# Mutating a minibinder against a Microcella protein

The target is a pyridoxamine 5'-phosphate oxidase N-terminal domain-containing protein from Microcella.

Target sequence: MTDAASFLSLADEQYVLLTTTRRSGVDVATPVWVGRDGDALIVTTAASAGKTKRIRHTPRVTLQACDRVGAPTPGAPVVEGRAIVDESAEARERLDRAYREKYGAAYAAIRALQKVRGRSAGSSVVLRITQG

Starting minibinder: SRELRYYYLIVLVFLQIDDENSNPAAARQLSKLAGKLGLTRSRVLKEIRKILRENPRLREKYKKIVKNPGEYDPYEIDKFAYELAKKLKKALQ

The two are predicted to dock like this:
């Protein structure tokens, strides 16, 4: 188990592979964008996404640095985390700020598309992931 | 960078490709950004329509994203936009 700095350093990666678990026990690995909010890693996805549903019943997750197509970075450790679904406006605002800073114009453009066509801020959630 | 500009173009194209007059603000921004790359909005839209016409997998993914972009996280939209931007860059060389 690496220390808290090693866990939070995942927020410096362009992509991480987030593994969540079905009720059946089958693991599902999906690459995600990732940010930092204090002692947590933060991810945004749809409220209806499979990873959101899986986290609601099984909050234990793993994370590992990966490339654009989800291939693990050679030598990158798999770290354990506990995820919660945070639907608060405050979490959304902190994530939007962190992602705008980290991913820049790319995130701004994606959010603009989602707002114009999506109509609702409630269609996405923040996954807040702490170590352990 | 030039690759980030192509990516940004693709996201603006999502707002324009089915109806060029549906979003005047997006049209103005797409024209400005295309101009910085030596292109016109019309040329960008034409090339993207051709790419989607010629690539059924991309066309179907495009349709799904445009219909419900809130159903996709930023990684998923980024990955698709990046793939499309690379094809656009190649087509314009």
């Amino acid at each position: 188990m690496t220390d808290a700095a090693s866990f939070l350093s995942l927020a410096d990666e362009q992509y991480v592979l987030l593994t969540t678990t079905r009720r059946s026990g089958v693991d599902v690995a999906t690459p995600v964008w990732v940010g930092r909010d204090g002692d947590a890693l933060i991810v945004t996805t749809a409220a209806s996404a499979g990873k959101t549903k899986r986290i609601r019943h099984t909050p234990r997750v793993t994370l590992q640095a990966c490339d654009r197509v989800g291939a693990p970075t050679p030598g990158a450790p798999v770290v354990e985390g506990r995820a919660i679904v945070d639907e608060s406006a405050e979490a959304r605002e902190r994530l939007d700020r962190a992602y705008r800073e980290k991913y820049g114009a790319a995130y701004a453009a994606i959010r603009a598309l989602q707002k114009v066509r999506g109509r609702s801020a409630g269609s996405s959630v923040v996954l807040r992931i702490t170590q352990g | 960078s030039r690759e980030l500009r192509y990516y940004y173009l693709i996201v603006l194209v999502f707002l324009q490709i089915d109806d060029e007059n549906s979003n005047p603000a997006a049209a103005r921004q797409l024209s400005k950004l295309a101009g910085k790359l030596g292109l016109t909005r019309s040329r960008v839209l034409k090339e993207i329509r051709k790419i989607l016409r010629e690539n059924p997998r991309l066309r179907e993914k495009y349709k799904k994203i445009v219909k419900n972009p809130g159903e996709y996280d930023p990684y998923e939209i980024d990955k698709f936009a990046y793939e499309l931007a690379k094809k656009l860059k190649k087509a314009l060389q």

All structures and binding changes here are computed predictions, with no measurements to confirm them.

## Y to L at position 8, P to L at position 69

The binder's Y8 rests on target A109, while its P69 lies against target L113, Q114 and R117. Can leucine do both jobs?

The predicted effect is neutral, so the starting design remains the current lead. L8 only grazes the target. L69 keeps proline's neighbours but loses a backbone hydrogen bond to Q114, suggesting that nonpolar contact may be enough here.

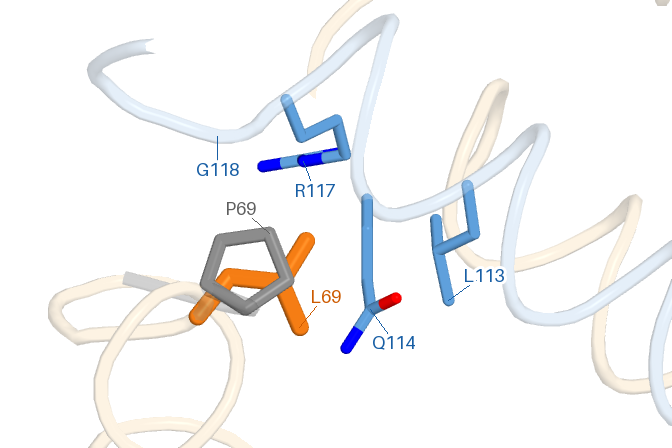
P to L at position 69 beside target L113, Q114 and R117, with the old side chain gray, the new one orange and the target blue. These views use one predicted model apiece and draw its polar contacts as dashes; a bond that most other predictions lack is treated as absent in the text.

## Y to M at position 8, E to S at position 71

What if the binder gives up both Y8's contact with target A109 and E71's hydrogen bond to target S48?

The modelled interface holds level. M8 finds no lasting partner and S71 merely brushes A46, so neither original contact looks essential.

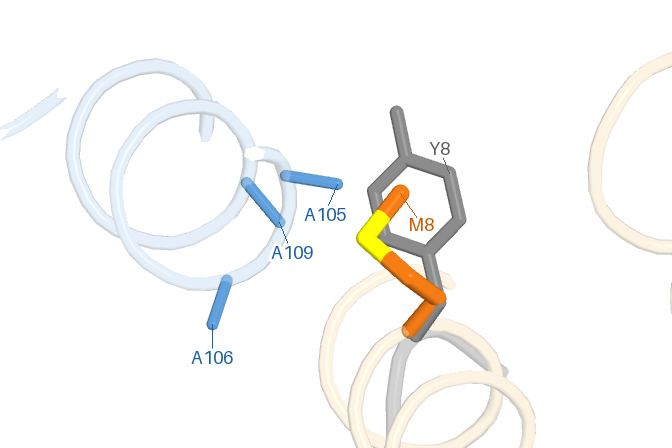
Y to M at position 8, near target A105, A106 and A109.

## E to S at position 20, Y to R at position 82

Binder E20 has no regular contact, while Y82 leans on target R68. How does this candidate fare?

The modelled interface improves, and both mutations enter the current lead. S20 stays off the target, R82 puts a positive charge beside R68, and binder D78 loses its salt bridge there. Those changes hardly explain a gain, though new hydrogen bonds from binder Y8 to target A106 and binder V66 to target R117 may contribute.

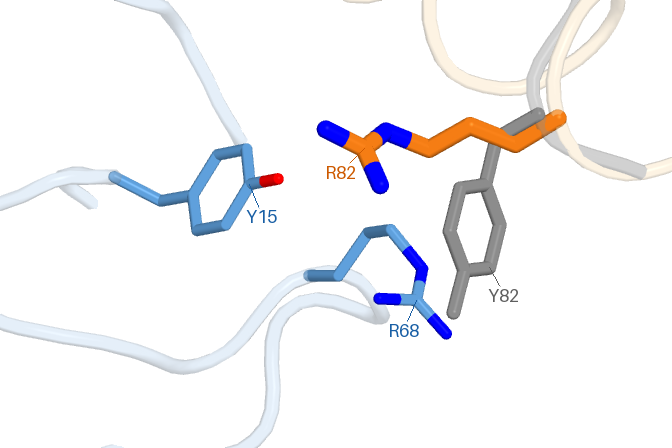
Y to R at position 82, with target Y15 and R68.

## G to N at position 70, D to E at position 78

Binder G70 skims target Q114 and S123, among others, and D78 sits against target W33. Does a longer reach help?

The prediction barely moves. N70 hydrogen-bonds to target S124 and the R119 backbone, and E78 to target Y15 and W33. The recently gained bonds from binder Y8 and V66 disappear, perhaps cancelling any benefit.

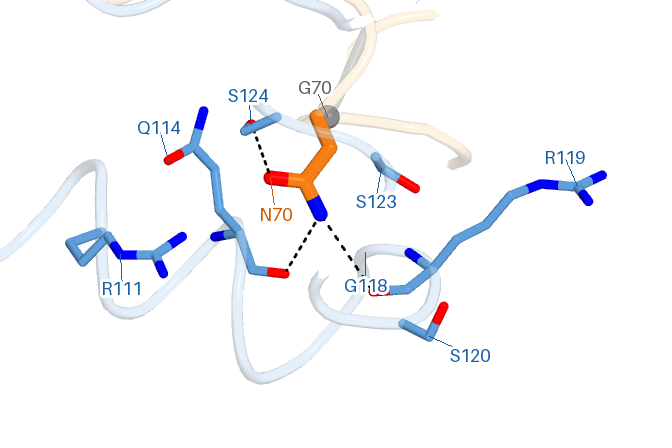
G to N at position 70, among target Q114, R119, S123 and S124.

## G to M at position 70, I to W at position 77

Binder G70 makes only light contact, while I77, in a helix, meets target I110 and Q114. What does extra bulk do?

The predicted effect is negative. M70 spreads over target Q114 and A121 through S124, W77 touches I110 and L113, and binder Y8 loses its hold on A106. Crowding is plausible, but either mutation could be responsible.

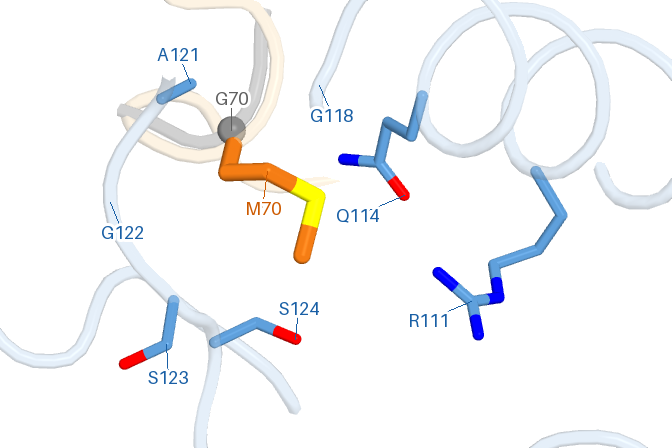
G to M at position 70, beside target Q114 and A121 through S124.

## D to N at position 18, P to V at position 74

Binder D18 grazes target R117, and P74 nestles among target W33, T44 and Y107. Do similarly sized replacements matter?

Little changes in predicted binding. N18 reaches L113, while V74 keeps proline's partners and adds I110. Another compact, nonpolar residue apparently suits this largely aromatic pocket.

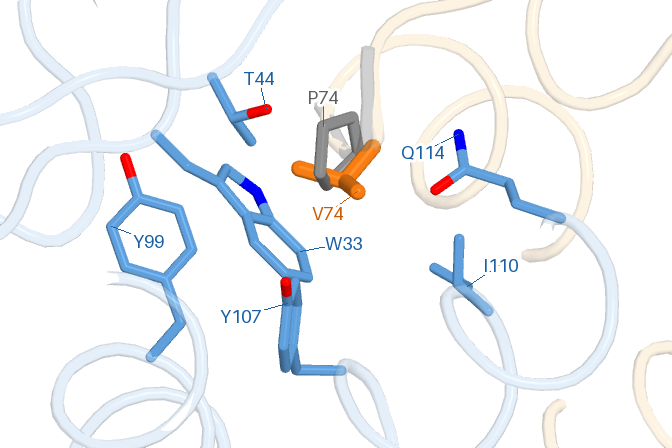
P to V at position 74, surrounded by target W33, T44, Y107 and I110.

## E to A at position 71, Y to A at position 75

Binder E71 bonds to target S48. Y75 covers target Y15, P31, V32 and W33 and hydrogen-bonds to the R68 backbone. Can alanines stand in?

The modelled interface deteriorates. A71 just brushes A46, and A75 retains only V32 and W33. Since serine was tolerated at 71, losing tyrosine's broad ring and hydroxyl is the likelier cause.

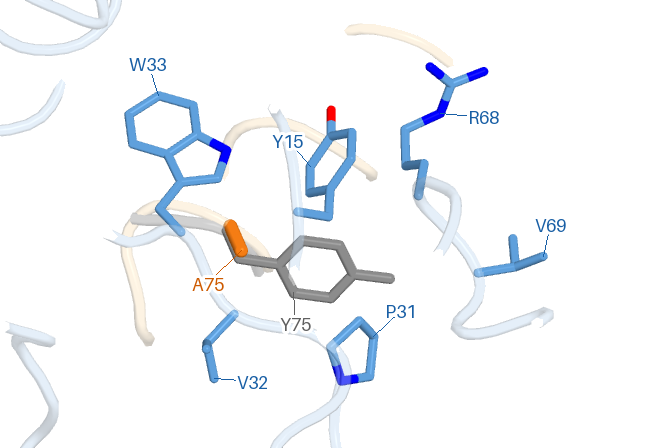
Y to A at position 75, with target Y15, P31, V32, W33 and R68.

## K to D at position 67, P to Y at position 69

Binder K67 scarcely reaches target R117, next to P69's patch on L113, Q114 and R117. What do an acid and an aromatic ring bring?

This candidate is predicted to match the current lead. D67 has no stable contact, and Y69 covers the same patch, probably serving as leucine did. The binder shifts, bringing its L9 and L12 onto the target helix around A106.

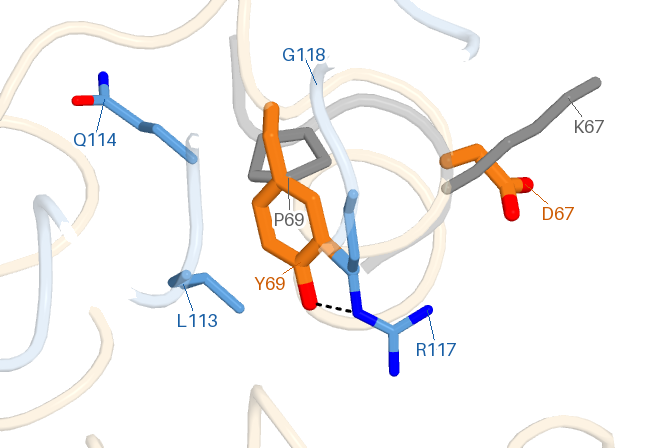
P to Y at position 69 and K to D at position 67, near target L113, Q114 and R117.

## D to Y at position 18, P to E at position 69

Binder D18 sits at the edge of target R117, which P69 contacts along with L113 and Q114. What happens when the negative charge moves to 69?

The predicted effect is strongly negative. Y18 gains contact with V116 and R117, but E69 leaves the target, and in the shifted pose binder P74 loses Y107. Charge probably suits this patch poorly, although Y18 may share the blame.

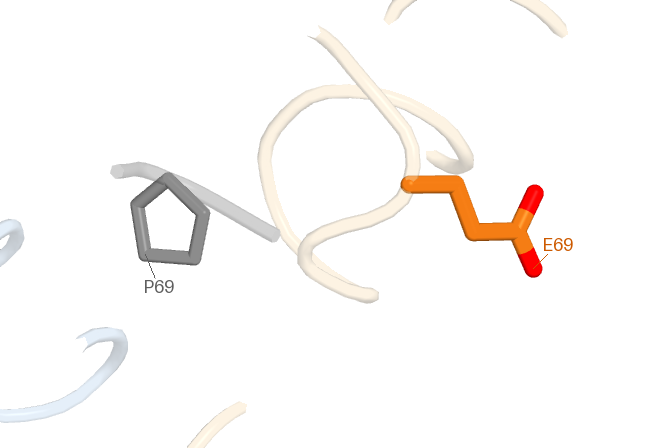
P to E at position 69, with the old binder overlaid on the new pose.

## G to A at position 70, Y to F at position 72

Binder G70 touches the target lightly, and Y72 bonds through its backbone to target Q114. Does adding a methyl and removing a hydroxyl register?

The modelled interface is essentially unchanged. A70 meets target G118, and F72 preserves the bond, which does not involve the side chain.

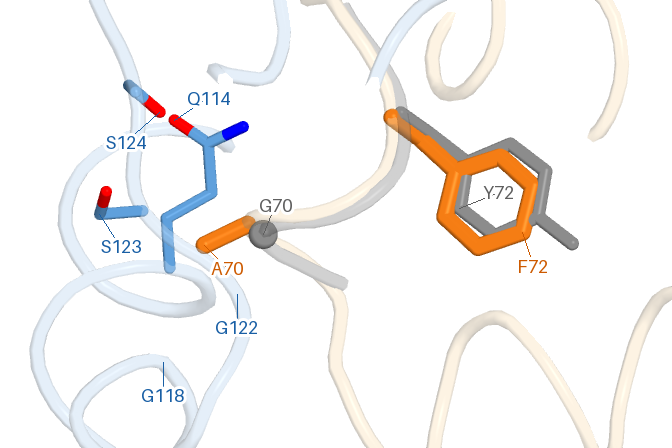
G to A at position 70 and Y to F at position 72, near target Q114 and G118.

## P to L at position 69, P to F at position 74

These binder prolines occupy the target's L113 patch and its pocket of W33, T44 and Y107. Can both grow?

The modelled interface deteriorates sharply. L69 keeps its neighbours, while F74 extends to I110, R111 and Q114 and the binder shifts. Leucine at 69 was tolerated earlier, so phenylalanine probably overfills the pocket despite touching more of it.

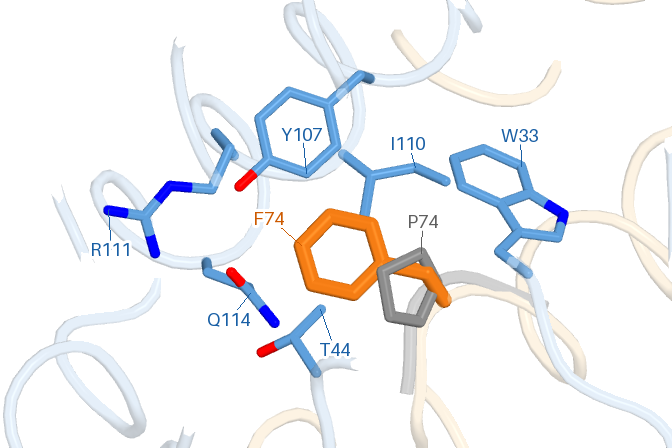
P to F at position 74, among target W33, T44, Y107, I110, R111 and Q114.

## P to W at position 69, D to E at position 73

Binder P69 lies on the L113 patch, while D73 touches target T45 and forms a salt bridge with K51. Is there room for larger versions?

The predicted effect is negligible. W69 contacts Q114, R117 and G118, and E73 keeps the salt bridge while hydrogen-bonding to T45. Retaining the negative charge likely makes the extra length acceptable.

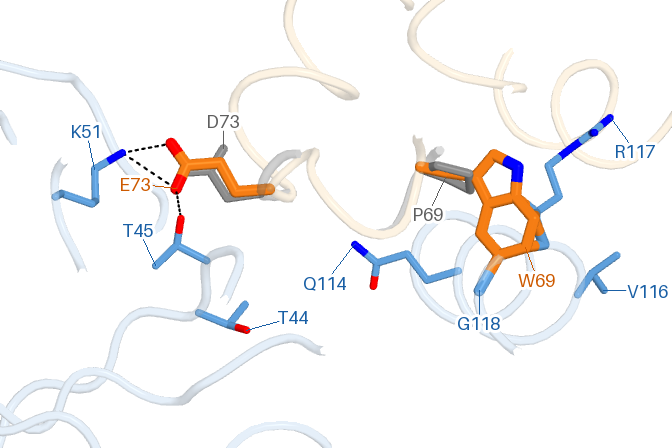
P to W at position 69 and D to E at position 73, with target T45, K51, Q114 and R117.

## Y to M at position 8, D to Q at position 18

In the current lead, Y8 contacts target A105 and A106 and bonds to the latter's backbone, while D18 grazes R117. How much depends on them?

Very little, by this prediction. M8 barely reaches the target and Q18 loses touch, so both positions seem peripheral.

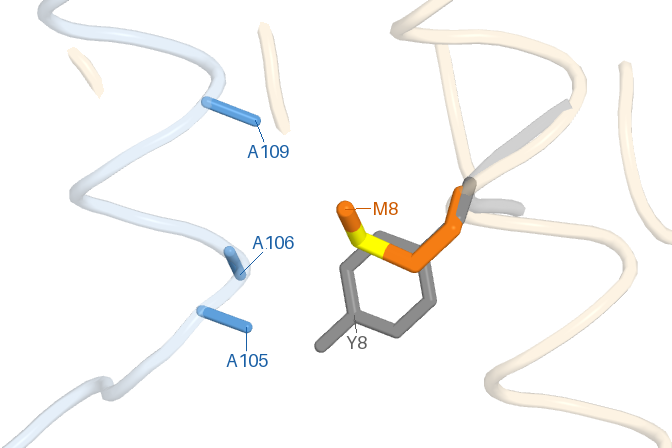
Y to M at position 8, facing target A105, A106 and A109.

## Y to F at position 7, P to K at position 69

Binder Y7 rests on target A106, and P69 on L113, Q114 and R117. How do phenylalanine and a positive charge compare?

Here the predicted effect is negative. F7 keeps its contact, but the pose shifts and K69 only skims R119. Charges of both signs have now left this patch, suggesting that it prefers an uncharged partner.

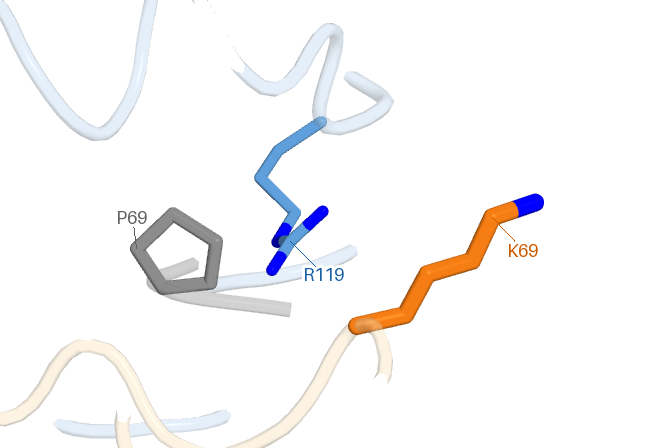
P to K at position 69 near target R119, with the old binder overlaid on the new pose.

## L to D at position 15, D to L at position 73

Binder L15 sits against target A112 and L113, while D73 pairs with K51. Can the two trade chemistries?

The modelled interface deteriorates severely, and no reliable bound arrangement emerges. Placing an acid against a nonpolar surface and removing lysine's salt-bridge partner could each be costly, but this candidate cannot separate them.

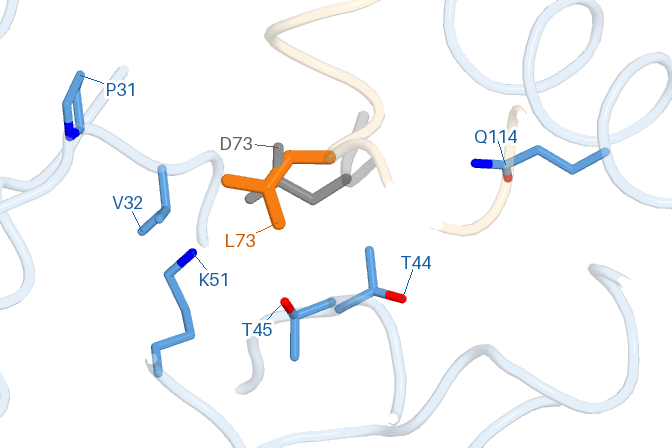
D to L at position 73, with target T44, T45 and K51.

## K to E at position 64, R to Y at position 82

Binder K64 has no lasting target contact, and R82 lies near the target's similarly charged R68. What follows from reversing one charge and removing the other?

The predicted effect is strongly positive, and this candidate becomes the current lead. E64 stays off the target, while Y82 settles against R68, plausibly relieving repulsion. The binder shifts, bringing its L9 and L12 against A106. However, the starting design also had Y82, so that residue cannot explain the whole advance.

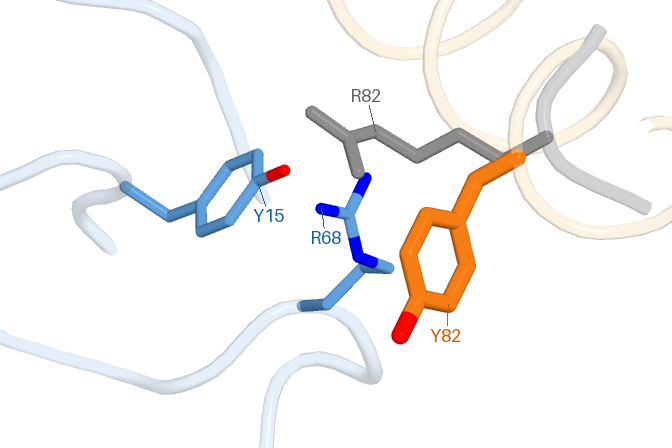
R to Y at position 82, beside target Y15 and R68.

## Q to I at position 16, E to N at position 71

Binder Q16 touches target A112 and L113 and hydrogen-bonds to the A109 backbone, while E71 bonds to S48. Are those bonds needed?

The modelled interface neither improves nor deteriorates appreciably. I16 keeps L113 and N71 brushes A46 and S48. A new bond from binder D73 to target T45 may partly compensate.

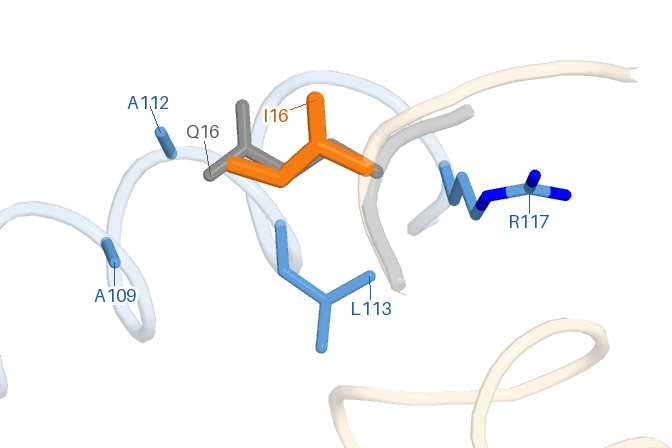
Q to I at position 16, with target A109, A112, L113 and R117.

## The final design and what this target wants

The best design overall is: SRELRYYYLIVLVFLQIDDSNSNPAAARQLSKLAGKLGLTRSRVLKEIRKILRENPRLREKYKEIVKNPGEYDPYEIDKFAYELAKKLKKALQ

Its interface is confidently modelled, and its predicted binding is far better than the start's. It differs only by E to S at position 20 and K to E at position 64. Neither residue touches the target steadily, so direct contacts do not explain the gain.

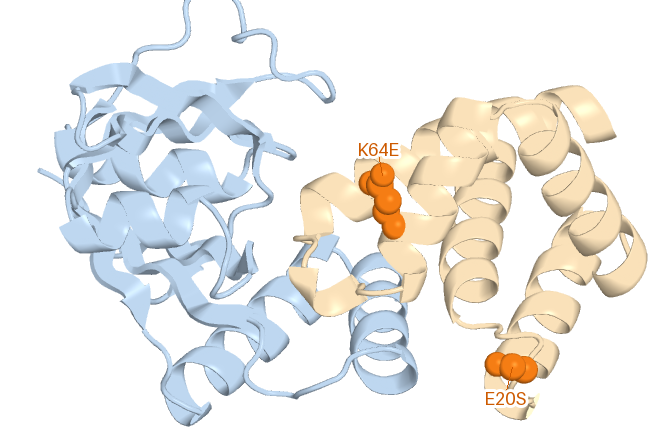
The final complex, with the target pale blue, the binder pale orange and side chains that differ from the start as orange spheres.

Because mutations came in pairs, preferences at single positions are inferences. The predictions favor nonpolar binder residues at 9, 12 and 15 along the target helix from A105 to L113, and an uncharged residue with a nonpolar surface at 69, against Q114 and R117. They favor an acid at 73 for target K51, compact proline or valine at 74 beside W33, and tyrosine at 75 over target Y15, P31 and V32. In the final model, binder I77 meets target I110 and L113, while D78 and Y82 engage target R68.

Binder positions 8 and 71 appear forgiving. The changes to avoid are charge at 69, a large ring at 74, truncation at 75, added bulk at both 70 and 77, and exchanging the chemistries of 15 and 73.